The target is an alginate export domain-containing protein.

Target sequence: MARADQVSRRYDQLPQRNFTGQTGRIELTWTPTGKTTLTAIVQRDISPYEFTRSSLVLLKGFGLRPGWHVTPKIDLSADLEAVTRSYVADPAQALGLTGQRDDRVRSVSALISYHPTLRIGVQATLLHETRSSNAAFGDYAANVAWLNARFAF

Starting binder sequence: GPPPPSSAVFRAFVRDGDRNRITEIEIFIDVPEISLLLALAEGATPDELERLSRRVRARSRRARR

The predicted pose of the binder on its target:
Amino acid sequence: MARADQVSRRYDQLPQRNFTGQTGRIELTWTPTGKTTLTAIVQRDISPYEFTRSSLVLLKGFGLRPGWHVTPKIDLSADLEAVTRSYVADPAQALGLTGQRDDRVRSVSALISYHPTLRIGVQATLLHETRSSNAAFGDYAANVAWLNARFAF
Amino acid sequence: GPPPPSSAVFRAFVRDGDRNRITEIEIFIDVPEISLLLALAEGATPDELERLSRRVRARSRRARR
């Protein structure tokens, strides 16, 4: 994970591998001012899919996380994320029994934090996420709101 | 140990054709915190909605100072 004032690191976690085994994650943080940040994230990962024991899941992800210190007491941030998952090396697919499953997940969320005093914190988060899949019954849409207050004495 | 947290959960399932719709309201009291979760989902399972809710709560927790 890399961080910078203005511009710092561009490609610090992109491992070089052969064509099917490549994994990596790049985080680039830009701080245009003392009160704003923007983090961009690109990732590729491969993991086993335990349901079938011989399938792999290829994950490709992109994310943006803007942040803003609006006042000394108020922070805003957002997280935009797009992820694809492909189920590869599936024995059923290799035998012609199914097509390849692909999922696309899109998320957007926003968070506001309010600290009127050192002892009081209030946060609100909204998230909207969708999944599109070529598998039967694989699509969803969800909206979640979370409100939290903490009173430290 | 410490006393367990208290919560009250209302969850309604509505079938719309072949798709499930979930509405969830949860009030969570774990002194010194009070929290409210509201969720509306279409096509998601209860387990998938719970994973999303945990992710939202974790992000909020990391943002606290």

All binding outcomes here are computed from predicted structures, and nothing is measured.

## Design 1

Q: What do P32V, E33M and L52Q do to the starting binder?

A: Together they are expected to hurt greatly. Originally, binder Pro32 and Glu33 rest against target Arg150, with Glu33 forming a salt bridge, while Leu52 in the binder's helix meets target Glu129. The variant cannot be placed reliably on the target. Losing the charge pair may contribute, but no single mutation can be blamed. The starting binder remains the working design.

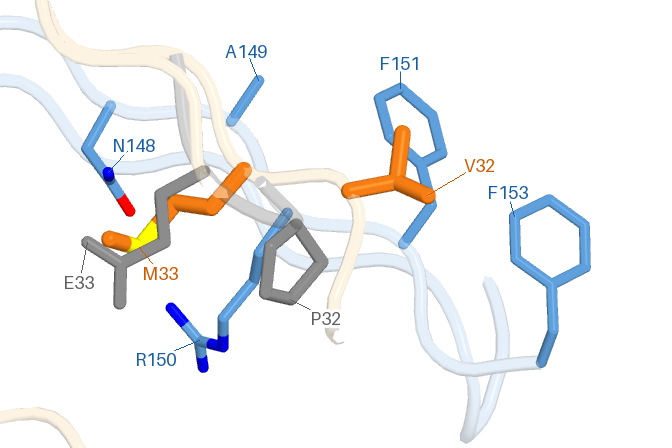
P32V and E33M near target Arg150 and Phe151, with old side chains gray, new ones orange and target residues blue. The close-ups each come from a single predicted structure, whose polar contacts are dashed; the text follows the consensus of the predictions, so the two can differ.

## Design 2

Q: How does the charge reversal E42K fare?

A: It gives a far poorer predicted binder. Glu42, on the binder's third strand, makes a backbone hydrogen bond with target Ala141. Lysine could make the same bond, so that contact does not explain why the variant lacks a dependable binding position.

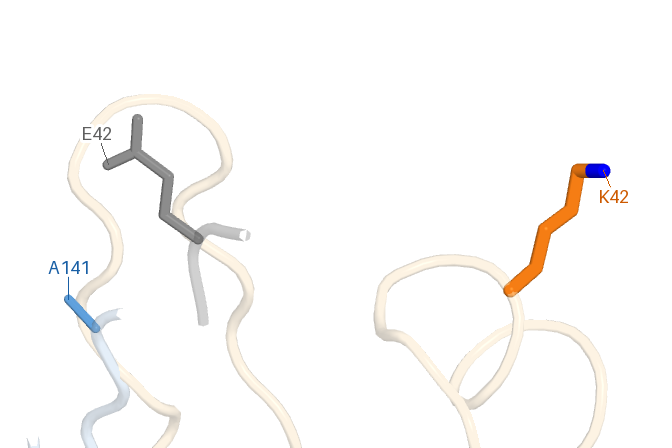
E42K beside target Ala141, with the variant laid onto the earlier pose.

## Design 3

Q: What happens with L38N, midway along the same strand?

A: This mutation is expected to hurt badly. Binder Leu38 pairs its backbone with target Ala145, whereas the variant's placement is uncertain. Asparagine is polar and generally less suited to strands than leucine, so it may unsettle the pairing segment.

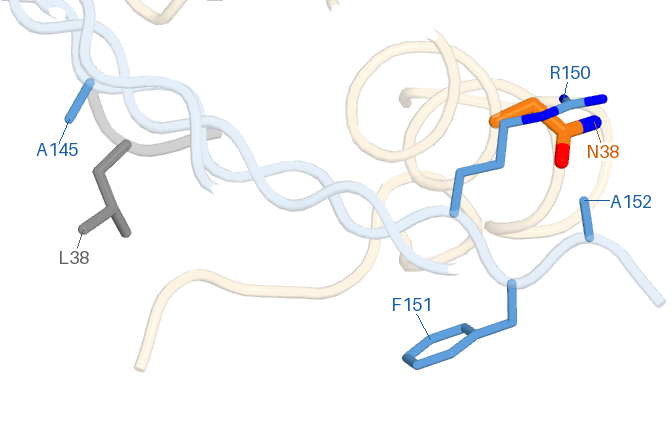
L38N near target Ala145, overlaid on the earlier pose.

## Design 4

Q: R64K keeps a positive charge in the binder's terminal loop. What is its effect?

A: The result is a poorer predicted binder. Lysine touches target Gln123 as arginine does, but binder Ser35 loses its hydrogen bond to target Asn148. Binder Ser60 switches from target Gln123 to Thr125, and binder Leu52 from target Glu129 to Leu127 and Val144. The cost may lie in these indirect changes.

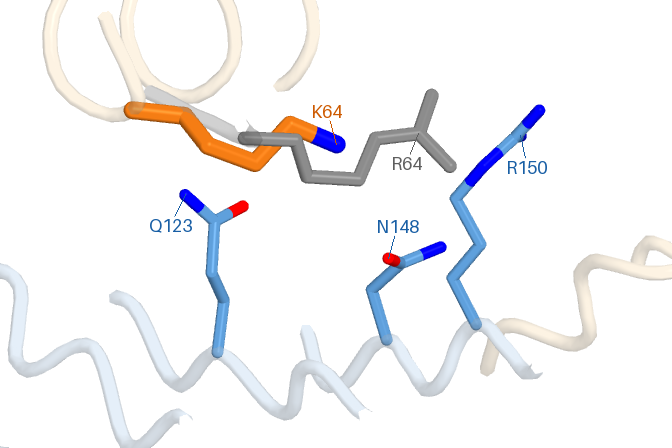
R64K with target Gln123, Asn148 and Arg150.

## Design 5

Q: How do E33L, E42R and L49Y work out together?

A: They make a much poorer predicted binder, with no trustworthy docked arrangement. Leucine at binder position 33 cannot keep the salt bridge to target Arg150. Position 42, paired with target Ala141, reverses charge, and helix position 49, which only grazes target Val144, grows bulkier. Any of these could matter.

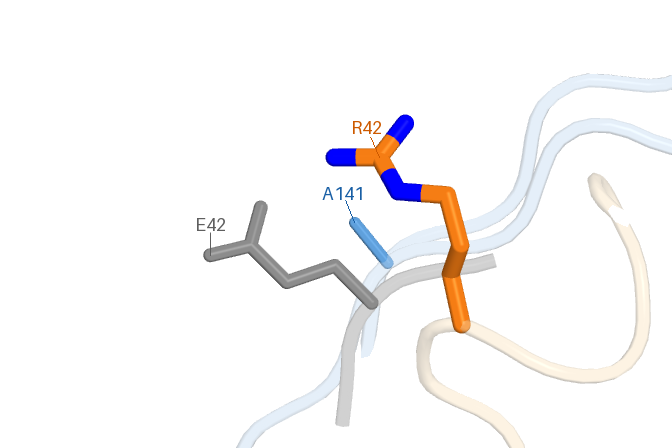
E42R next to target Ala141.

## Design 6

Q: What comes of I34F, L40E and R55H?

A: Predicted binding is about unchanged, and the mutations are not kept. Binder Phe34 and Glu40 retain the backbone bonds to target Ala149 and Asn143, which need no particular side chain. Binder His55 gives up arginine's salt bridge to target Glu129, and binder Pro32 leaves target Arg150. Those contacts may be dispensable, or their loss may be offset.

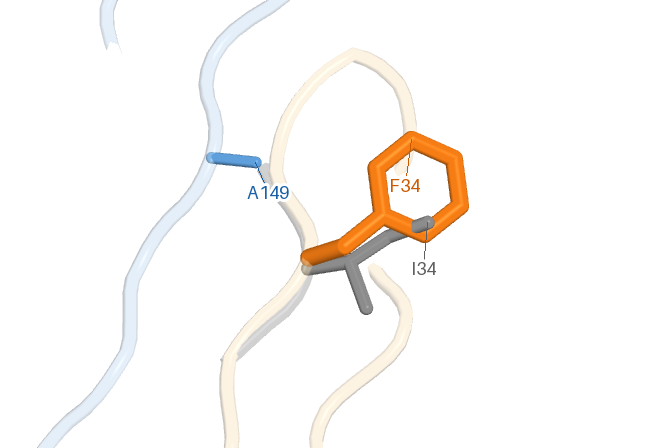
I34F beside target Ala149.

## Design 7

Q: And L40V with E48Q and L49Q?

A: The set is expected to hurt severely. Binder Gln48 still touches target Tyr140 but lacks the salt bridge to target Arg131, and binder Gln49 has no lasting contact. The strand also slips by two residues: binder position 40 pairs with target Ala145 instead of Asn143, and binder Ile34 and Pro32 move to target Phe151 and Phe153. This shifted pairing may fit less well.

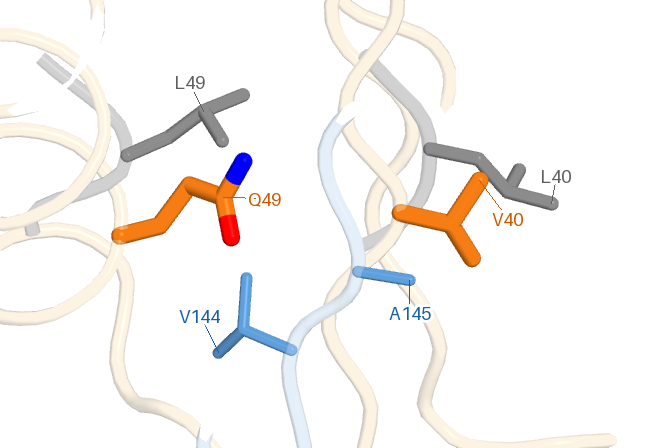
L40V and L49Q near target Val144 and Ala145, with the old binder laid onto the new pose.

## Design 8

Q: What follows from S35D, A39Y and E48L?

A: A far poorer predicted binder results, and its position on the target is unresolved. In the working design, Ser35 touches target Trp146 and hydrogen bonds to target Asn148, while binder Ala39 brushes target Asn143 and Val144. Charge or bulk may be awkward at these small residues, and E48L removes the partner of target Arg131.

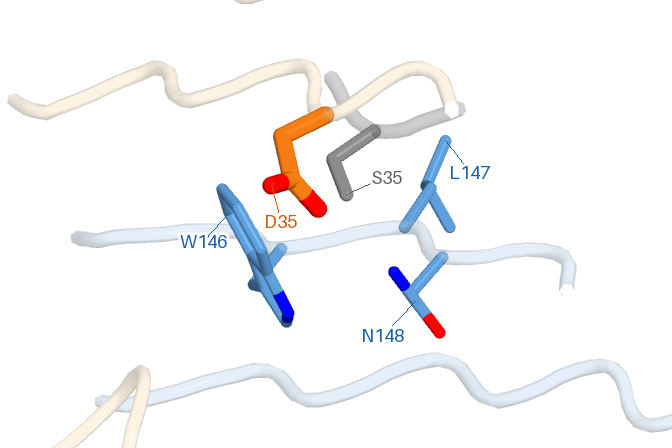
S35D with target Trp146, Leu147 and Asn148, overlaid on the earlier pose.

## Design 9

Q: How does the binder respond to L36Y, E42D and L52A?

A: These are expected to hurt considerably. Binder Tyr36 and Asp42 preserve the contacts with target Leu147 and Ala141, but binder Ala52 only skims target Leu127 and Glu129. Binder Pro32 also loses touch with target Arg150. Thinner packing under the helix may outweigh the gains, which include a salt bridge from binder Arg59 to target Glu81.

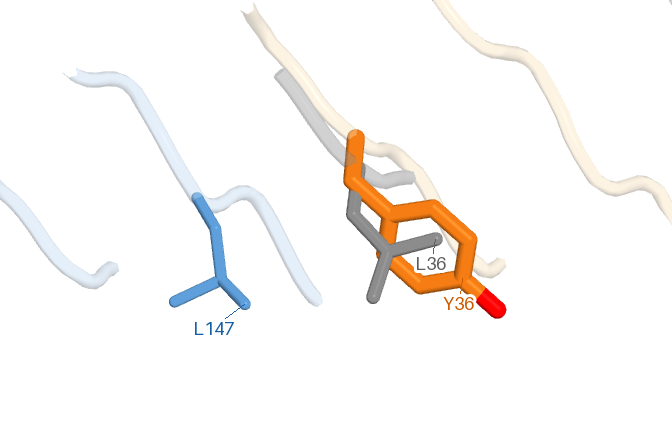
L36Y against target Leu147.

## Design 10

Q: What does L52Y do alone?

A: It yields a much poorer predicted binder. Binder Leu52 lies against target Glu129, but with tyrosine no convincing complex emerges. The larger, rigid ring may not fit between the helix and the target's strands.

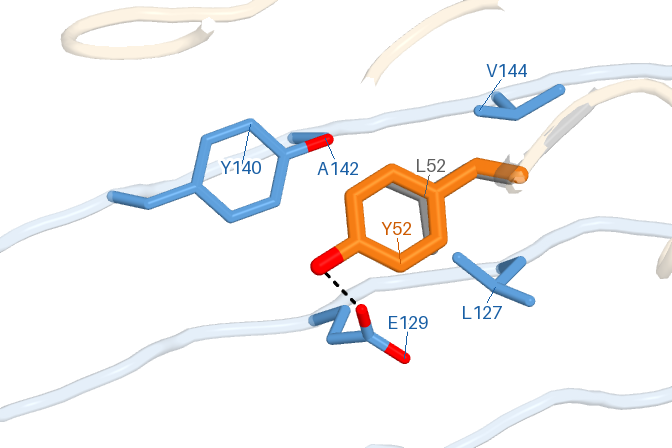
L52Y among target Leu127, Glu129, Tyr140 and Val144.

## Design 11

Q: What does L40Y do alone?

A: It is expected to help, and it joins the working design. Like leucine, binder Tyr40 makes a backbone bond with target Asn143. Elsewhere, binder Glu33 gains a hydrogen bond to target Asn148, and binder Ala39 settles against target Val144. The ring has no evident target contact, so it may act by steadying the strand.

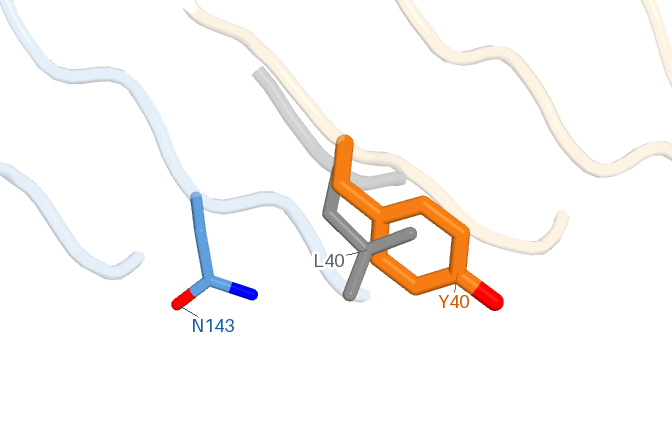
L40Y beside target Asn143.

## Design 12

Q: With Tyr40 in place, what do T23I, I34L and L37I bring?

A: They produce a far poorer predicted binder. Position 23, on the binder's second strand, makes no regular target contact either way, and binder Leu34 keeps the backbone bond to target Ala149. Binder Ile37 touches target Trp146 but loses Val144, while binder Ser60 trades target Gln123 for Thr125 and Trp146. These modest shifts do not readily explain so large a drop.

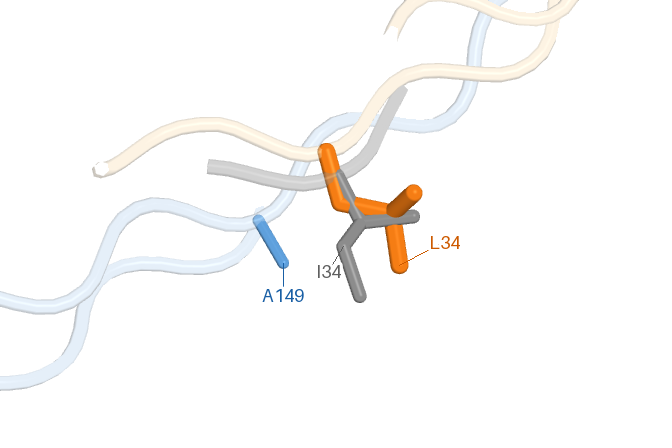
I34L next to target Ala149.

## Design 13

Q: What is the effect of P32Y, L36F and R64D?

A: They are expected to make little difference and are not carried forward. Binder positions 32 and 36 keep their backbone bonds. Binder Asp64 replaces arginine's hydrogen bond to target Asn148 with bonds to target His115 and Gln123 and a salt bridge to target Arg150. Losses may cancel this favorable chemistry, since binder Ser35 and Arg59 lose their polar links to target Asn148 and Asp79.

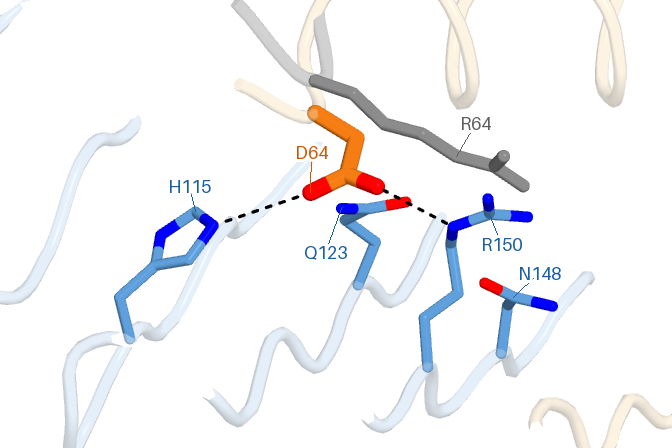
R64D with target His115, Gln123, Asn148 and Arg150.

## Design 14

Q: How does E42K fare alongside Tyr40?

A: It is expected to hurt. This time the complex forms in the model, and binder Lys42 keeps the backbone bond with target Ala141. Farther away, binder Ser60 moves its hydrogen bond from target Gln123 to Thr125, and binder Arg64 presses against the similarly charged target Arg150. The contact at position 42 itself offers no explanation.

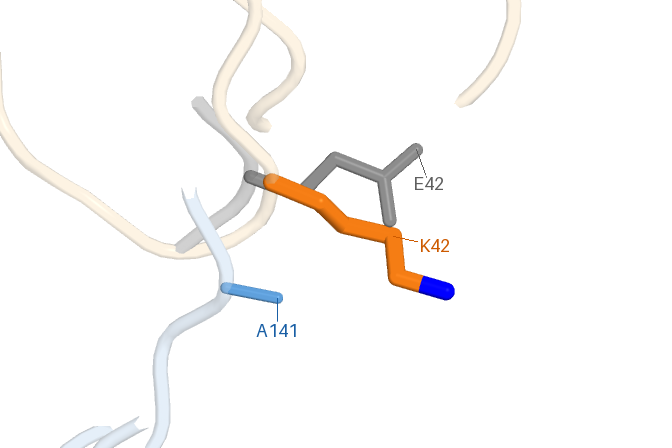
E42K beside target Ala141.

## Design 15

Q: What about P32A, I34L and L52Y?

A: This is a much poorer predicted binder, without a credible bound position. In the working design, positions 32 and 34 pair with target Phe151 and Ala149, and Leu52 meets target Glu129. L52Y is a plausible cause given design 10, although the other mutations may contribute.

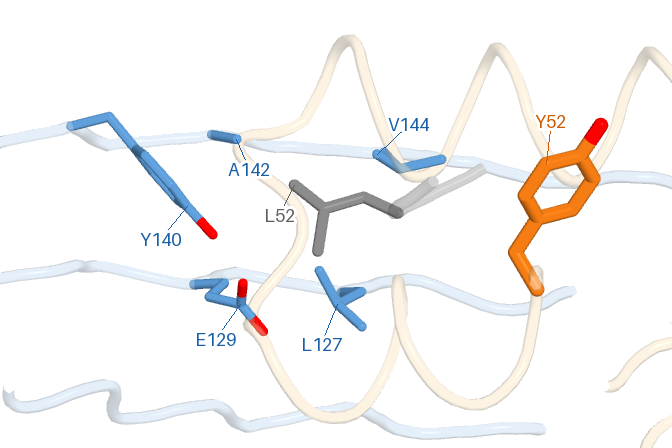
L52Y near target Leu127, Glu129 and Val144, overlaid on the earlier pose.

## Design 16

Q: What does L37I do as a single mutation?

A: It makes a poorer predicted binder. Isoleucine branches closer to the backbone than leucine, and binder Ile37 again reaches target Trp146 but not Val144. Binder Ser35 also comes away from target Trp146. Looser strand packing may be the cost, even though binder Leu52 gains contact with target Leu127 and Val144.

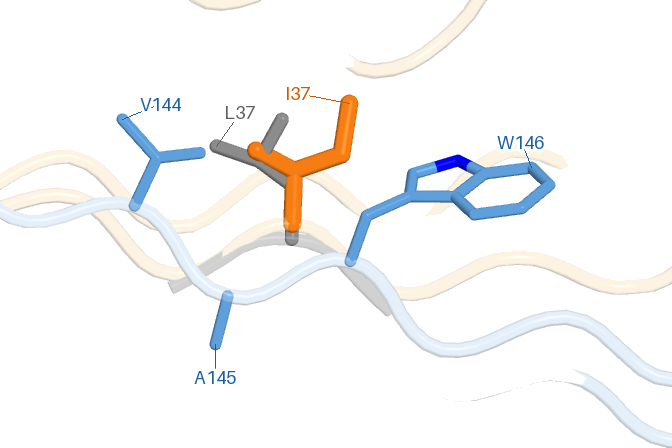
L37I with target Val144, Ala145 and Trp146.

## Design 17

Q: How do L38T, R59Y and S60E turn out?

A: They are expected to hurt greatly, leaving the binder's placement in doubt. Tyrosine cannot reproduce binder Arg59's salt bridge to target Asp79, and glutamate may be too large where binder Ser60 bonds to target Gln123. L38T also alters the strand opposite target Ala145, so the causes cannot be separated.

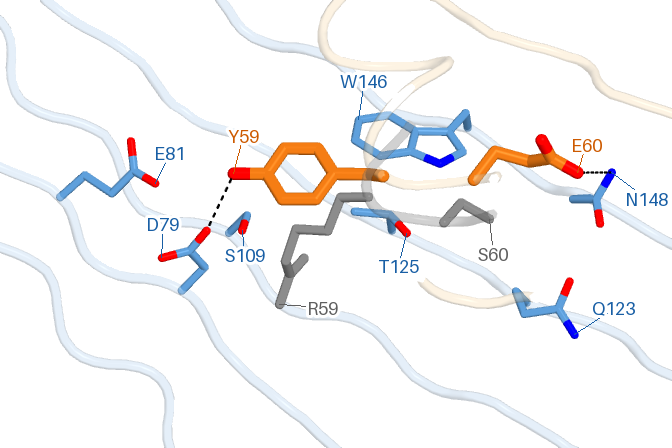
R59Y and S60E near target Asp79, Ser109, Gln123 and Trp146.

## Design 18

Q: What happens when A8R, L37I and E42K are combined?

A: They give a better predicted binder, and all three enter the working design. Position 8, on the binder's first strand, has no persistent target contact before or after. Binder Ile37 keeps target Trp146 but loses Val144, and binder Lys42 still pairs with target Ala141. Binder Leu52 gains target Leu127 and Val144, but it also does so in designs 4 and 16, so the contacts leave the improvement unexplained. Since L37I and E42K are each expected to hurt alone, either Arg8 or an interplay among the mutations probably matters.

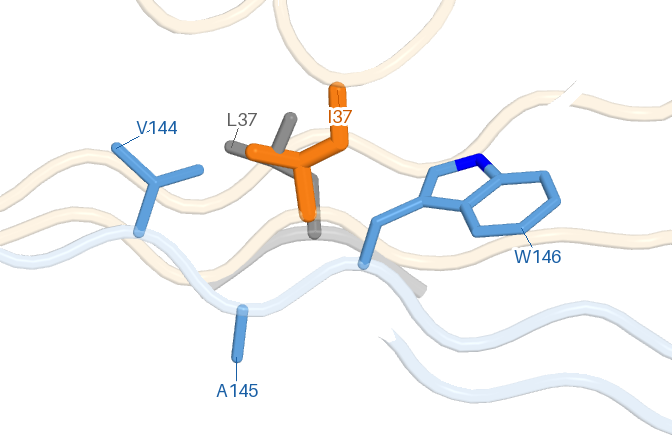
L37I beside target Val144, Ala145 and Trp146.

## The resulting binder and its target

Design 18 is the best overall. It carries A8R, L37I, L40Y and E42K and is a far better predicted binder than the start, with a confidently modelled interface.

Final sequence: GPPPPSSRVFRAFVRDGDRNRITEIEIFIDVPEISLILAYAKGATPDELERLSRRVRARSRRARR

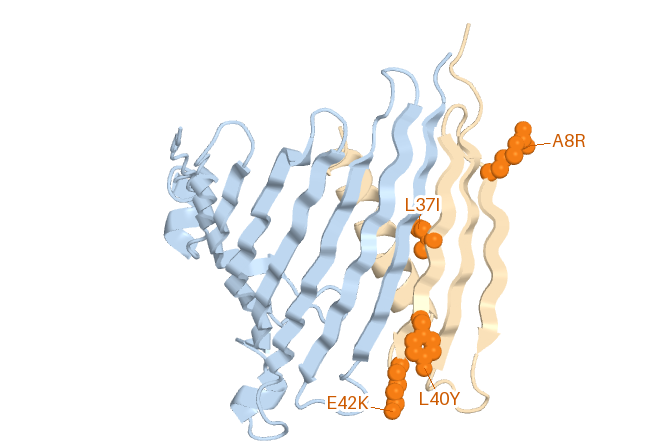
The whole final complex, with the target pale blue, the binder pale orange and the side chains of A8R, L37I, L40Y and E42K as orange spheres.

The predictions favor a binder strand that pairs with the target's backbone, joining binder positions 32, 34, 36, 38, 40 and 42 to target Phe151, Ala149, Leu147, Ala145, Asn143 and Ala141. Side chains matter even here: tyrosine is preferred to leucine at 40, and leucine to asparagine at 38. Between these positions, the binder's small Ser35, Ala39 and Ala41 and an aliphatic residue at 37 cover target Asn148, Trp146, Val144 and Ala142.

On the binder's helix, the favored design places medium-sized hydrophobic residues, Leu52 and Val56, over target Leu127 and Val144, with the small, polar Ser60 beside target Thr125 and Trp146. Complementary charges surround them: binder Glu48 meets target Arg131, binder Arg55 meets target Glu129, and binder Arg59 meets target Asp79 and Glu81. Of these, Arg55 appears replaceable in at least one combination.

The predictions disfavor tyrosine at binder position 52 and, less certainly because the evidence comes from combined mutations, a small or polar residue there, a shifted strand pairing, or loss of charge at 33, 48 or 59. They favor L37I and E42K only in the combination with A8R, so neither is a good choice alone.